# Side-chain preferences of a minibinder against a RelE/ParE family toxin

A leucine projects from an exposed β-strand of the target, offering a hydrophobic surface just where a strand and a helix of the binder meet. The target is a bacterial RelE/ParE family toxin from a type II toxin-antitoxin system, and the binder is a 63-residue miniprotein.

Target sequence: MSYQVLVGHEAEKTIVKLDRTTAGRIRDQIRKIAANPFDPRISNQLKMTPEKRYSRVGDWRIVYEVNEIQKVIDVSAVQHRSRVYKELKK

Starting binder sequence: MKYYIFPFKEDGSPVELSDAEVRATARRLLEYKGLNIDDFTVSHEPIDGGLMIVADLKKKSDQ

The predicted pose of the binder on its target:
């Protein structure tokens, strides 16, 4: 059973503001995450919040959390790399 | 407040869900967030690569 992806309102607002090509690349990466959310080629653990992971698309990061039991991927943010540093240091 | 839910199949084939399956999926993911589906209006629409389920928090008149 593959993962189902939940994208929060703020993450989706970010995606729809991007150009069509970048938004498409982000959605394609989300599909890859859904297939294997721990794939070391695409997934990294966040240092400051170890329950969360991220995946990169160009200068953007998809920040998500994985519930393996319920097969849910919770995408909490899609952020430019400079903004991700500020949010994570909180 | 809205939540967007994207069911995926392992083989990458298009996802088709009945209305009952859509609601069951939304309930499960909202309950994952600690939320009650009865507080949301649930709809769905096709998108590139699958199905998007939208759970939209029901509005109060003074929102």
């Amino acid at each position: 059973m593959s993962y189902q992806v939940l994208v929060g309102h703020e993450a989706e607002k970010t995606i729809v503001k991007l150009d069509r090509t970048t938004a498409g690349r982000i959605r394609d990466q989300i599909r890859k995450i859904a297939a294997n959310p721990f794939d070391p080629r695409i997934s990294n653990q966040l240092k400051m919040t170890p329950e969360k992971r991220y995946s990169r698309v160009g200068d953007w990061r998809i920040v998500y959390e994985v519930n393996e039991i319920q097969k849910v991927i919770d995408v909490s943010a899609v952020q430019h790399r400079s903004r991700v540093y500020k949010e994570l240091k909180k | 407040m809205k939540y967007y839910i994207f069911p995926f199949k392992e083989d990458g084939s298009p996802v088709e869900l009945s209305d009952a399956e859509v609601r069951a999926t939304a309930r499960r993911l909202l309950e994952y967030k600690g939320l009650n589906i009865d507080d949301f209006t649930v709809s769905h629409e096709p998108i590139d690569g699958g199905l998007m389920i939208v759970a939209d928090l029901k509005k109060k008149s003074d929102q």

That leucine is target Leu6. Binder Tyr4 and Phe6, on the first strand, form backbone hydrogen bonds on either side of it, with target Val7 and Val5 respectively. The binder's first helix presents Arg28, Leu29, Tyr32 and Lys33 to a target surface that includes Gln4, Leu6, Val72 and Asp74.

All structures and outcomes here come from computational prediction, and none from laboratory measurement. Each binder mutant is compared with its parent, the best design up to that point.

## 1. p.Phe6Leu and p.Tyr32Met

The mutant carrying p.Phe6Leu and p.Tyr32Met is predicted to bind more weakly, and the parent is kept. In the parent, strand residue Phe6 rests on target Val5 and Val7, while helix residue Tyr32 covers target Asn67, Gln70 and Val72. The mutant cannot be placed reliably on the target. Losing the broad aromatic rings may loosen the packing, but the two effects cannot be separated.

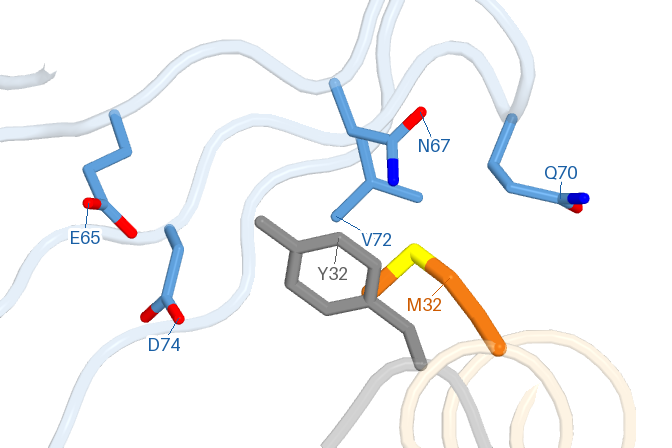
The mutation p.Tyr32Met, with the old side chain in gray, the new one in orange, and target Glu65, Asn67, Gln70, Val72 and Asp74 in blue. Only one of the repeated predictions is pictured each time, with dashes for its possible hydrogen bonds; a bond that most other predictions lack is treated as absent in the text.

## 2. p.Lys2Arg and p.Arg28Lys

Together, p.Lys2Arg and p.Arg28Lys leave predicted binding essentially unchanged, and neither is retained. At binder position 2, either side chain only grazes target His9. On the helix, Lys28 preserves the arginine's hydrogen bond to the target Gln70 backbone and packs against that residue, but loses the bond to target Gln4. Both mutations conserve a long, positive side chain, which may explain the tolerance.

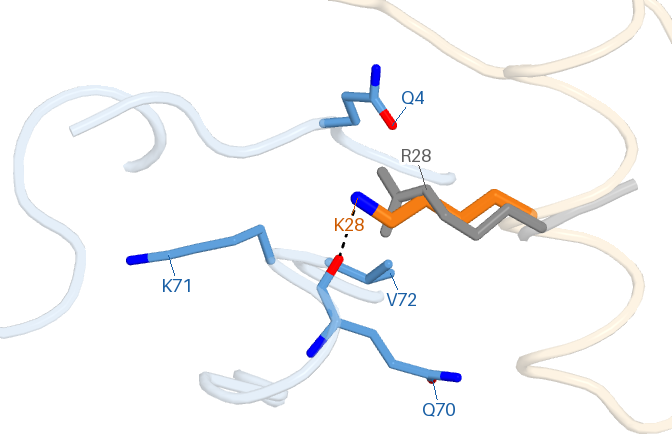
The mutation p.Arg28Lys beside target Gln4, Gln70, Lys71 and Val72.

## 3. p.Lys2Ile and p.Tyr32His

With p.Lys2Ile and p.Tyr32His, the design is predicted to bind more weakly and is set aside. No dependable arrangement of the complex emerges. Parent Lys2 has only marginal contact with target His9, so suspicion falls on binder position 32, where the smaller, more polar histidine may cover target Val72 less well. The paired mutation leaves this unproven.

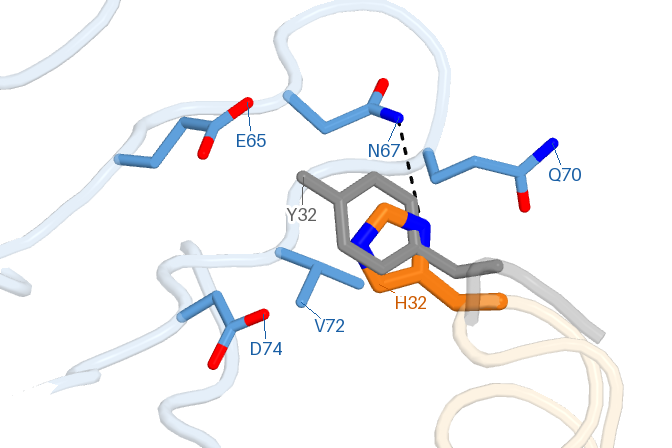
The mutation p.Tyr32His among target Glu65, Asn67, Gln70, Val72 and Asp74.

## 4. p.Arg28Lys

Alone, p.Arg28Lys is predicted to bind about as tightly as the parent, which stays. Binder Lys28 again gives up the hydrogen bond to target Gln4, keeps the one to the target Gln70 backbone and adds packing there. Either the lost bond contributes little or the new packing offsets it.

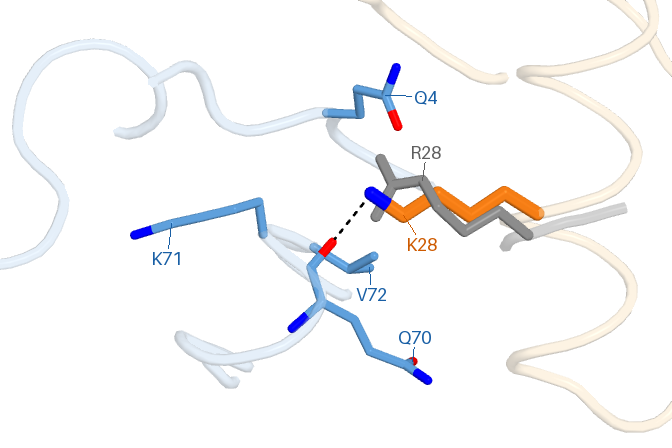
The single mutation p.Arg28Lys with target Gln4, Gln70, Lys71 and Val72.

## 5. p.Tyr4Leu

The p.Tyr4Leu mutant is predicted to bind far more tightly and becomes the parent. Like the tyrosine, binder Leu4 pairs its backbone with target Val7 and lies against target Glu12, but it also packs against Val7. Nearby, binder Lys2 gains a backbone hydrogen bond to target His9 and contact with Glu12. The compact, branched leucine probably fits beside the valine better than a rigid ring, allowing this end of the strand to settle against the target.

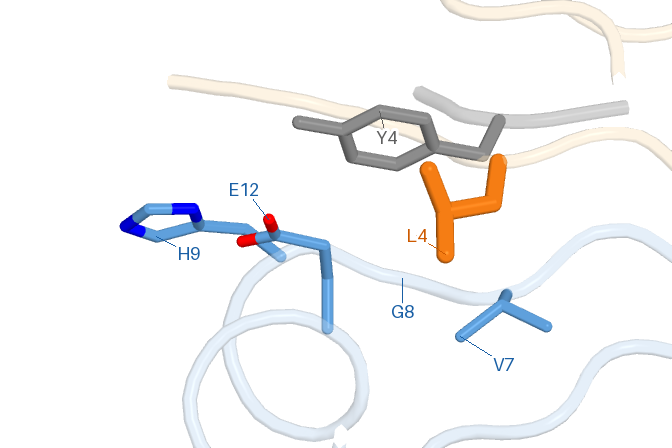
The mutation p.Tyr4Leu alongside target Val7, Gly8, His9 and Glu12.

## 6. p.Tyr3Phe

Predicted binding is much the same after p.Tyr3Phe, so the tyrosine stays. Either ring at this binder strand position lies over target Leu6 and Gly8. The mutation removes only a hydroxyl group, which appears to add little to that contact.

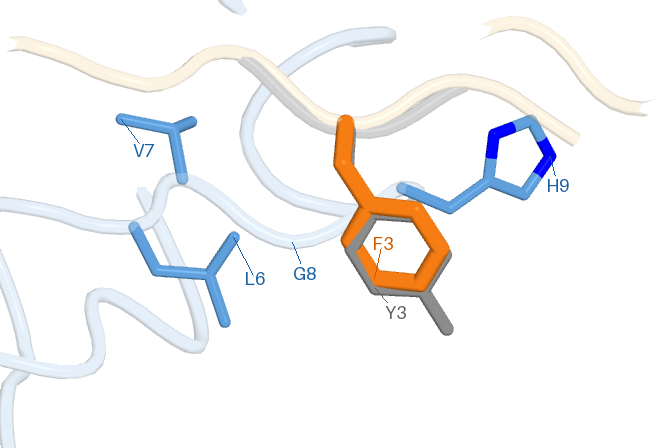
The mutation p.Tyr3Phe next to target Leu6, Val7, Gly8 and His9.

## 7. p.Phe6Met and p.Lys9Ile

Combining p.Phe6Met with p.Lys9Ile gives a mutant that is predicted to bind more weakly and is dropped. Binder Met6 maintains the backbone bond to target Val5, but its side chain meets target Ile30 in place of Val5 and Val7. Binder loop position 9 merely brushes target Ser2 before and after. The lost valine packing is therefore the likelier cause, although it is not isolated.

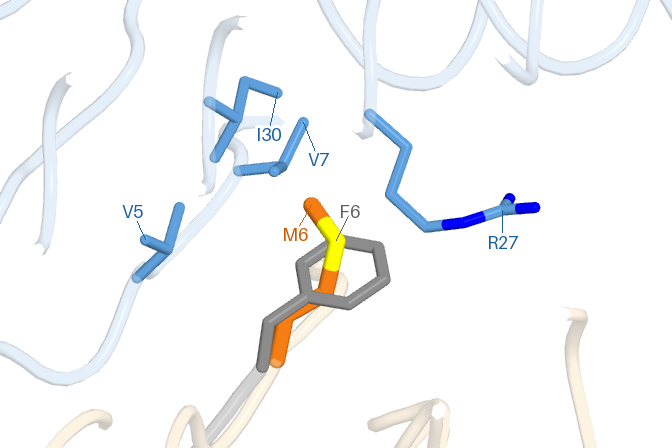
The mutation p.Phe6Met with target Val5, Val7, Arg27 and Ile30.

## 8. p.Leu4Val and p.Leu29Lys

The mutant with p.Leu4Val and p.Leu29Lys is predicted to bind far more weakly, and both leucines are kept. Its position on the target is uncertain, so only the parent's contacts offer guidance. The shorter Val4 may fail to reach target Val7 and Glu12, while Lys29 brings a charge to where the helix covers hydrophobic target Leu6 and Val72. Either change could be costly.

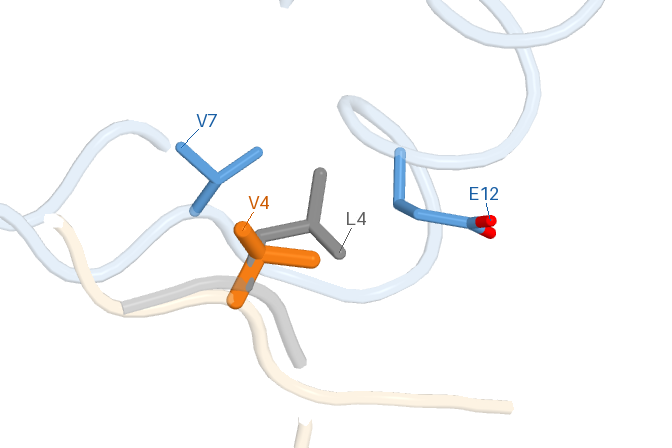
The mutation p.Leu4Val, superimposed on the parent's pose, with target Val7 and Glu12.

## 9. p.Tyr32Gln and p.Gly49Asp

Introducing p.Tyr32Gln and p.Gly49Asp weakens predicted binding greatly, and the parent stands. Parent Tyr32 spans target Asn67, Gln70, Val72 and Asp74, whereas binder loop residue Gly49 scarcely reaches target Arg31. The mutant yields no trustworthy complex, so any attraction between the new aspartate and that arginine is speculative. Glutamine, like methionine and histidine, may be too small to replace the tyrosine ring, but each comes with a second mutation.

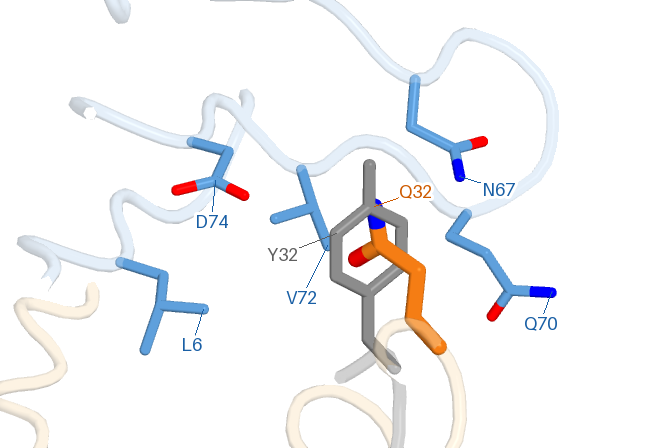
The mutation p.Tyr32Gln among target Leu6, Asn67, Gln70, Val72 and Asp74.

## 10. p.Lys2Asn

With p.Lys2Asn, the binder is predicted to bind more weakly, so lysine remains. Binder Asn2 hydrogen-bonds to target His9 and Glu12 and still packs against Glu12, but the parent's backbone bond to His9 is gone. The new polar contacts apparently fail to compensate for that bond, or for the positive charge lost beside an acidic residue.

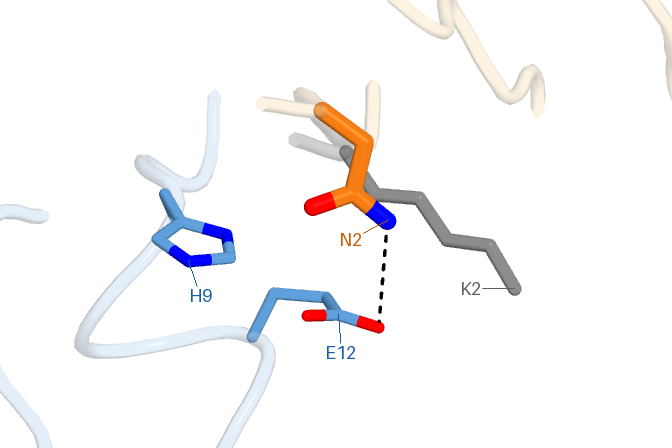
The mutation p.Lys2Asn beside target His9 and Glu12.

## 11. p.Lys2Glu

The charge-reversal mutant p.Lys2Glu is predicted to bind more weakly and is not carried forward. Binder Glu2 still lies against target Glu12, bringing negative charges together, and lacks the backbone bond to target His9. Repulsion plausibly contributes, but neutral asparagine also falls short, suggesting that the loss of lysine's own interactions matters.

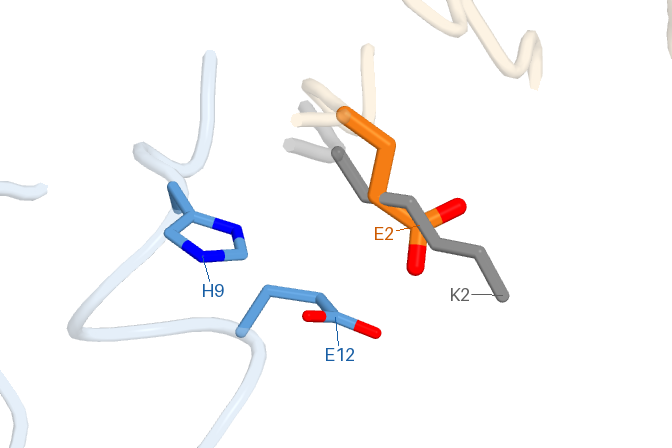
The mutation p.Lys2Glu beside target His9 and Glu12.

## 12. p.Lys33Gln

The p.Lys33Gln mutant is predicted to bind far more weakly, leaving the parent in place. From the binder helix, Lys33 runs across target Leu6 and forms a salt bridge with target Asp74. Glutamine is shorter and uncharged. Although the mutant's contacts cannot be assigned reliably, so large an effect from one mutation suggests that this ion pair anchors the helix.

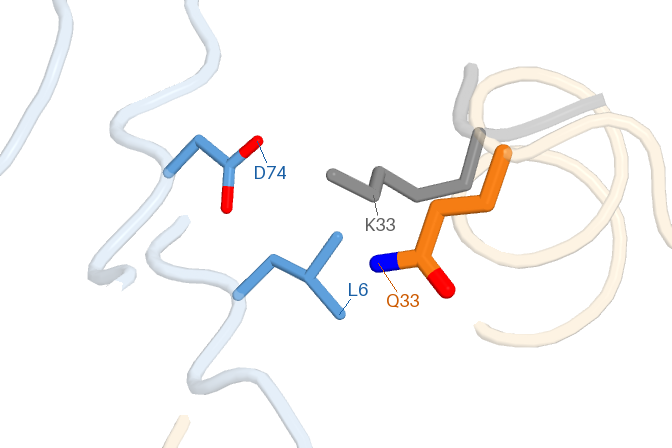
The mutation p.Lys33Gln, superimposed on the parent's pose, with target Leu6 and Asp74.

## 13. p.Pro7Val and p.Leu17Tyr

Carrying p.Pro7Val and p.Leu17Tyr, the mutant is predicted to bind more tightly and takes over as parent. Binder Val7 packs against target Gln4, which the proline hardly touches, and loop residue Tyr17 gains a glancing contact with the same glutamine. Elsewhere, binder Phe6 picks up target Arg27, while binder Phe8 and Glu10 lose their packing on target Val5 and Ser2, respectively. Valine generally suits a β-strand better than proline and may improve its geometry here, but the gain belongs to the pair.

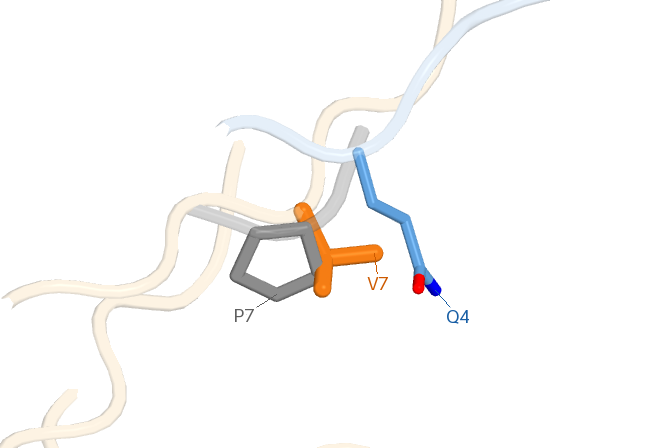
The mutation p.Pro7Val next to target Gln4.

## 14. p.Tyr3Phe and p.Gly12Asn

The pair p.Tyr3Phe and p.Gly12Asn makes no clear difference to predicted binding and is not adopted. Binder Phe3 again reproduces the tyrosine's packing on target Leu6 and Gly8. In the binder loop, Asn12 just reaches target Arg31 where glycine has no stable contact, an addition that seems too peripheral to matter.

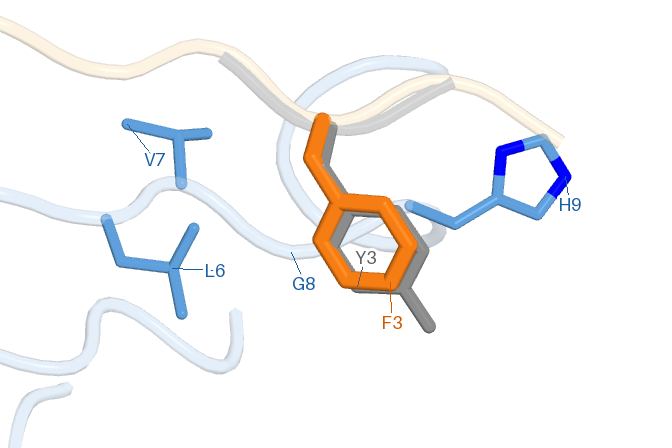
The mutation p.Tyr3Phe with target Leu6, Val7, Gly8 and His9.

## 15. p.Lys33Arg and p.Asp48Thr

After p.Lys33Arg and p.Asp48Thr, the design is predicted to bind more tightly, and both mutations pass into the parent. Binder Arg33 preserves the packing on target Leu6 and Asp74 and the salt bridge to Asp74. Binder loop residue Thr48 only skims target Arg31, losing the backbone hydrogen bond that Asp48 makes to it. Arginine's guanidinium group may engage the carboxylate more favorably, but the contacts do not explain the gain or assign it to either mutation.

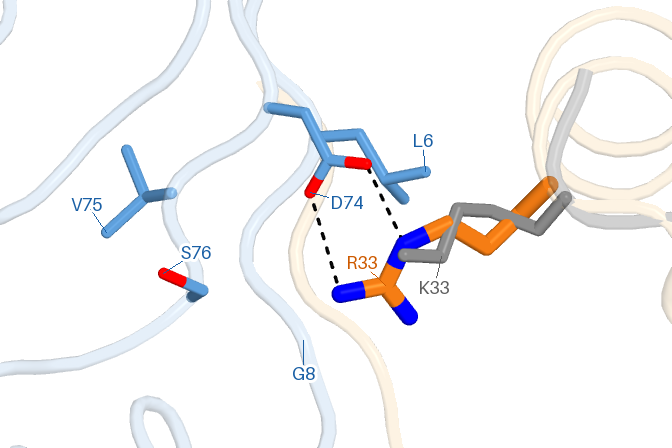
The mutation p.Lys33Arg among target Leu6, Gly8, Asp74, Val75 and Ser76.

## 16. p.Leu4His and p.Tyr17Glu

The mutant bearing p.Leu4His and p.Tyr17Glu is predicted to bind far more weakly and is discarded. Binder His4 keeps the backbone pairing and the contact with target Glu12 but no longer packs against target Val7, and binder Glu17 loses the light touch on target Gln4. Binder Lys2 also gives up its bond to target His9 and its packing on Glu12, while binder Phe6 loses target Ile30. This largely reverses the contacts gained with p.Tyr4Leu, implicating position 4 without excluding position 17.

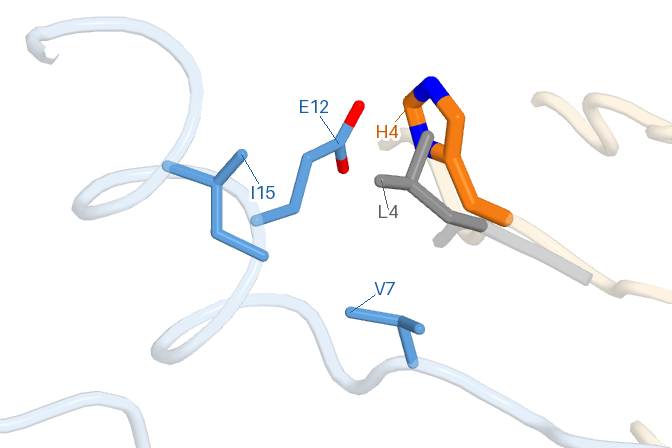
The mutation p.Leu4His with target Val7, Glu12 and Ile15.

## 17. p.Lys2Tyr and p.Leu4Lys

With p.Lys2Tyr and p.Leu4Lys, the mutant is predicted to bind far more weakly, and the parent is retained. Binder Lys4 forms a salt bridge with target Glu12, but loses packing on target Val7 and approaches the like charge of target Arg27. Binder Tyr2 makes only faint contact with target His9 and Glu12, and binder Phe6 again loses target Ile30. The new ion pair does not appear to repay these combined costs.

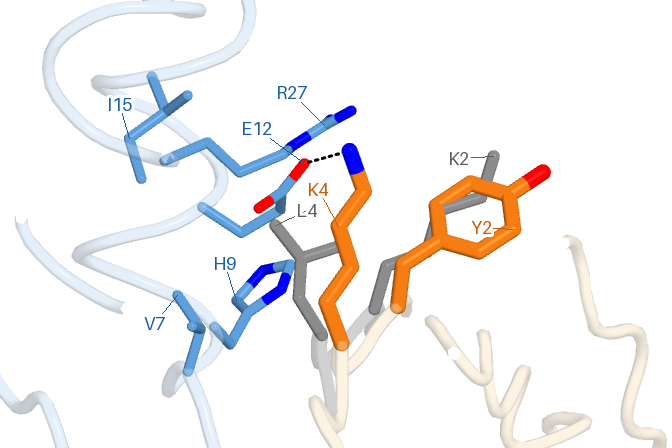
The mutations p.Leu4Lys and p.Lys2Tyr with target Val7, His9, Glu12, Ile15 and Arg27.

## The final design and what the target favors

The best design is mutant 15, which carries p.Tyr4Leu, p.Pro7Val, p.Leu17Tyr, p.Lys33Arg and p.Asp48Thr. It is predicted to bind far more tightly than the starting design, through a confidently modelled interface.

Final binder sequence: MKYLIFVFKEDGSPVEYSDAEVRATARRLLEYRGLNIDDFTVSHEPITGGLMIVADLKKKSDQ

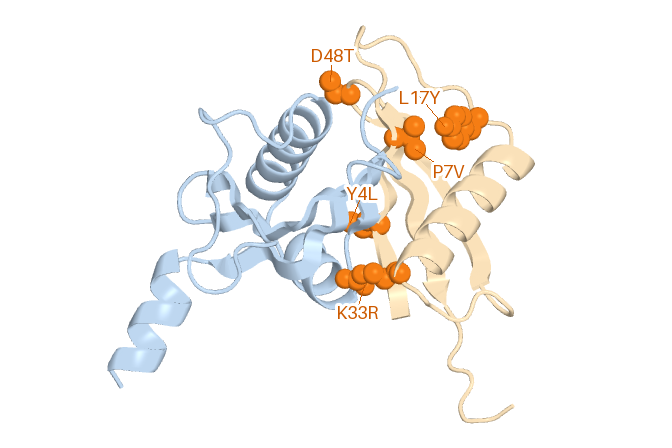
The whole final complex, with the target in pale blue, the binder in pale orange and side chains that differ from the start as orange spheres.

The predictions favor a binder strand that pairs with the backbone of target Val5 and Val7 and covers their side chains with hydrophobic residues. Leucine at binder position 4 has the clearest support, and phenylalanine appears preferable at position 6. Lysine at position 2, beside target His9 and Glu12, does better than asparagine or glutamate. Binder Val7 and Tyr17 are favored as a pair, and position 3 accepts tyrosine or phenylalanine. Binder Phe8 extends the interface to target Ile30, Arg31 and Ala34, although no mutant tests it.

On the binder helix, the predictions favor a long, positive side chain at position 33, crossing target Leu6 to reach Asp74. They also support leucine at 29 and tyrosine at 32 over target Val72, though only through double mutants, while position 28 tolerates arginine or lysine. The changes to avoid are removing the positive charge at 2 or 33 and, less certainly, placing polar or charged residues at 4 or 29 or shrinking the aromatic side chains at 6 or 32.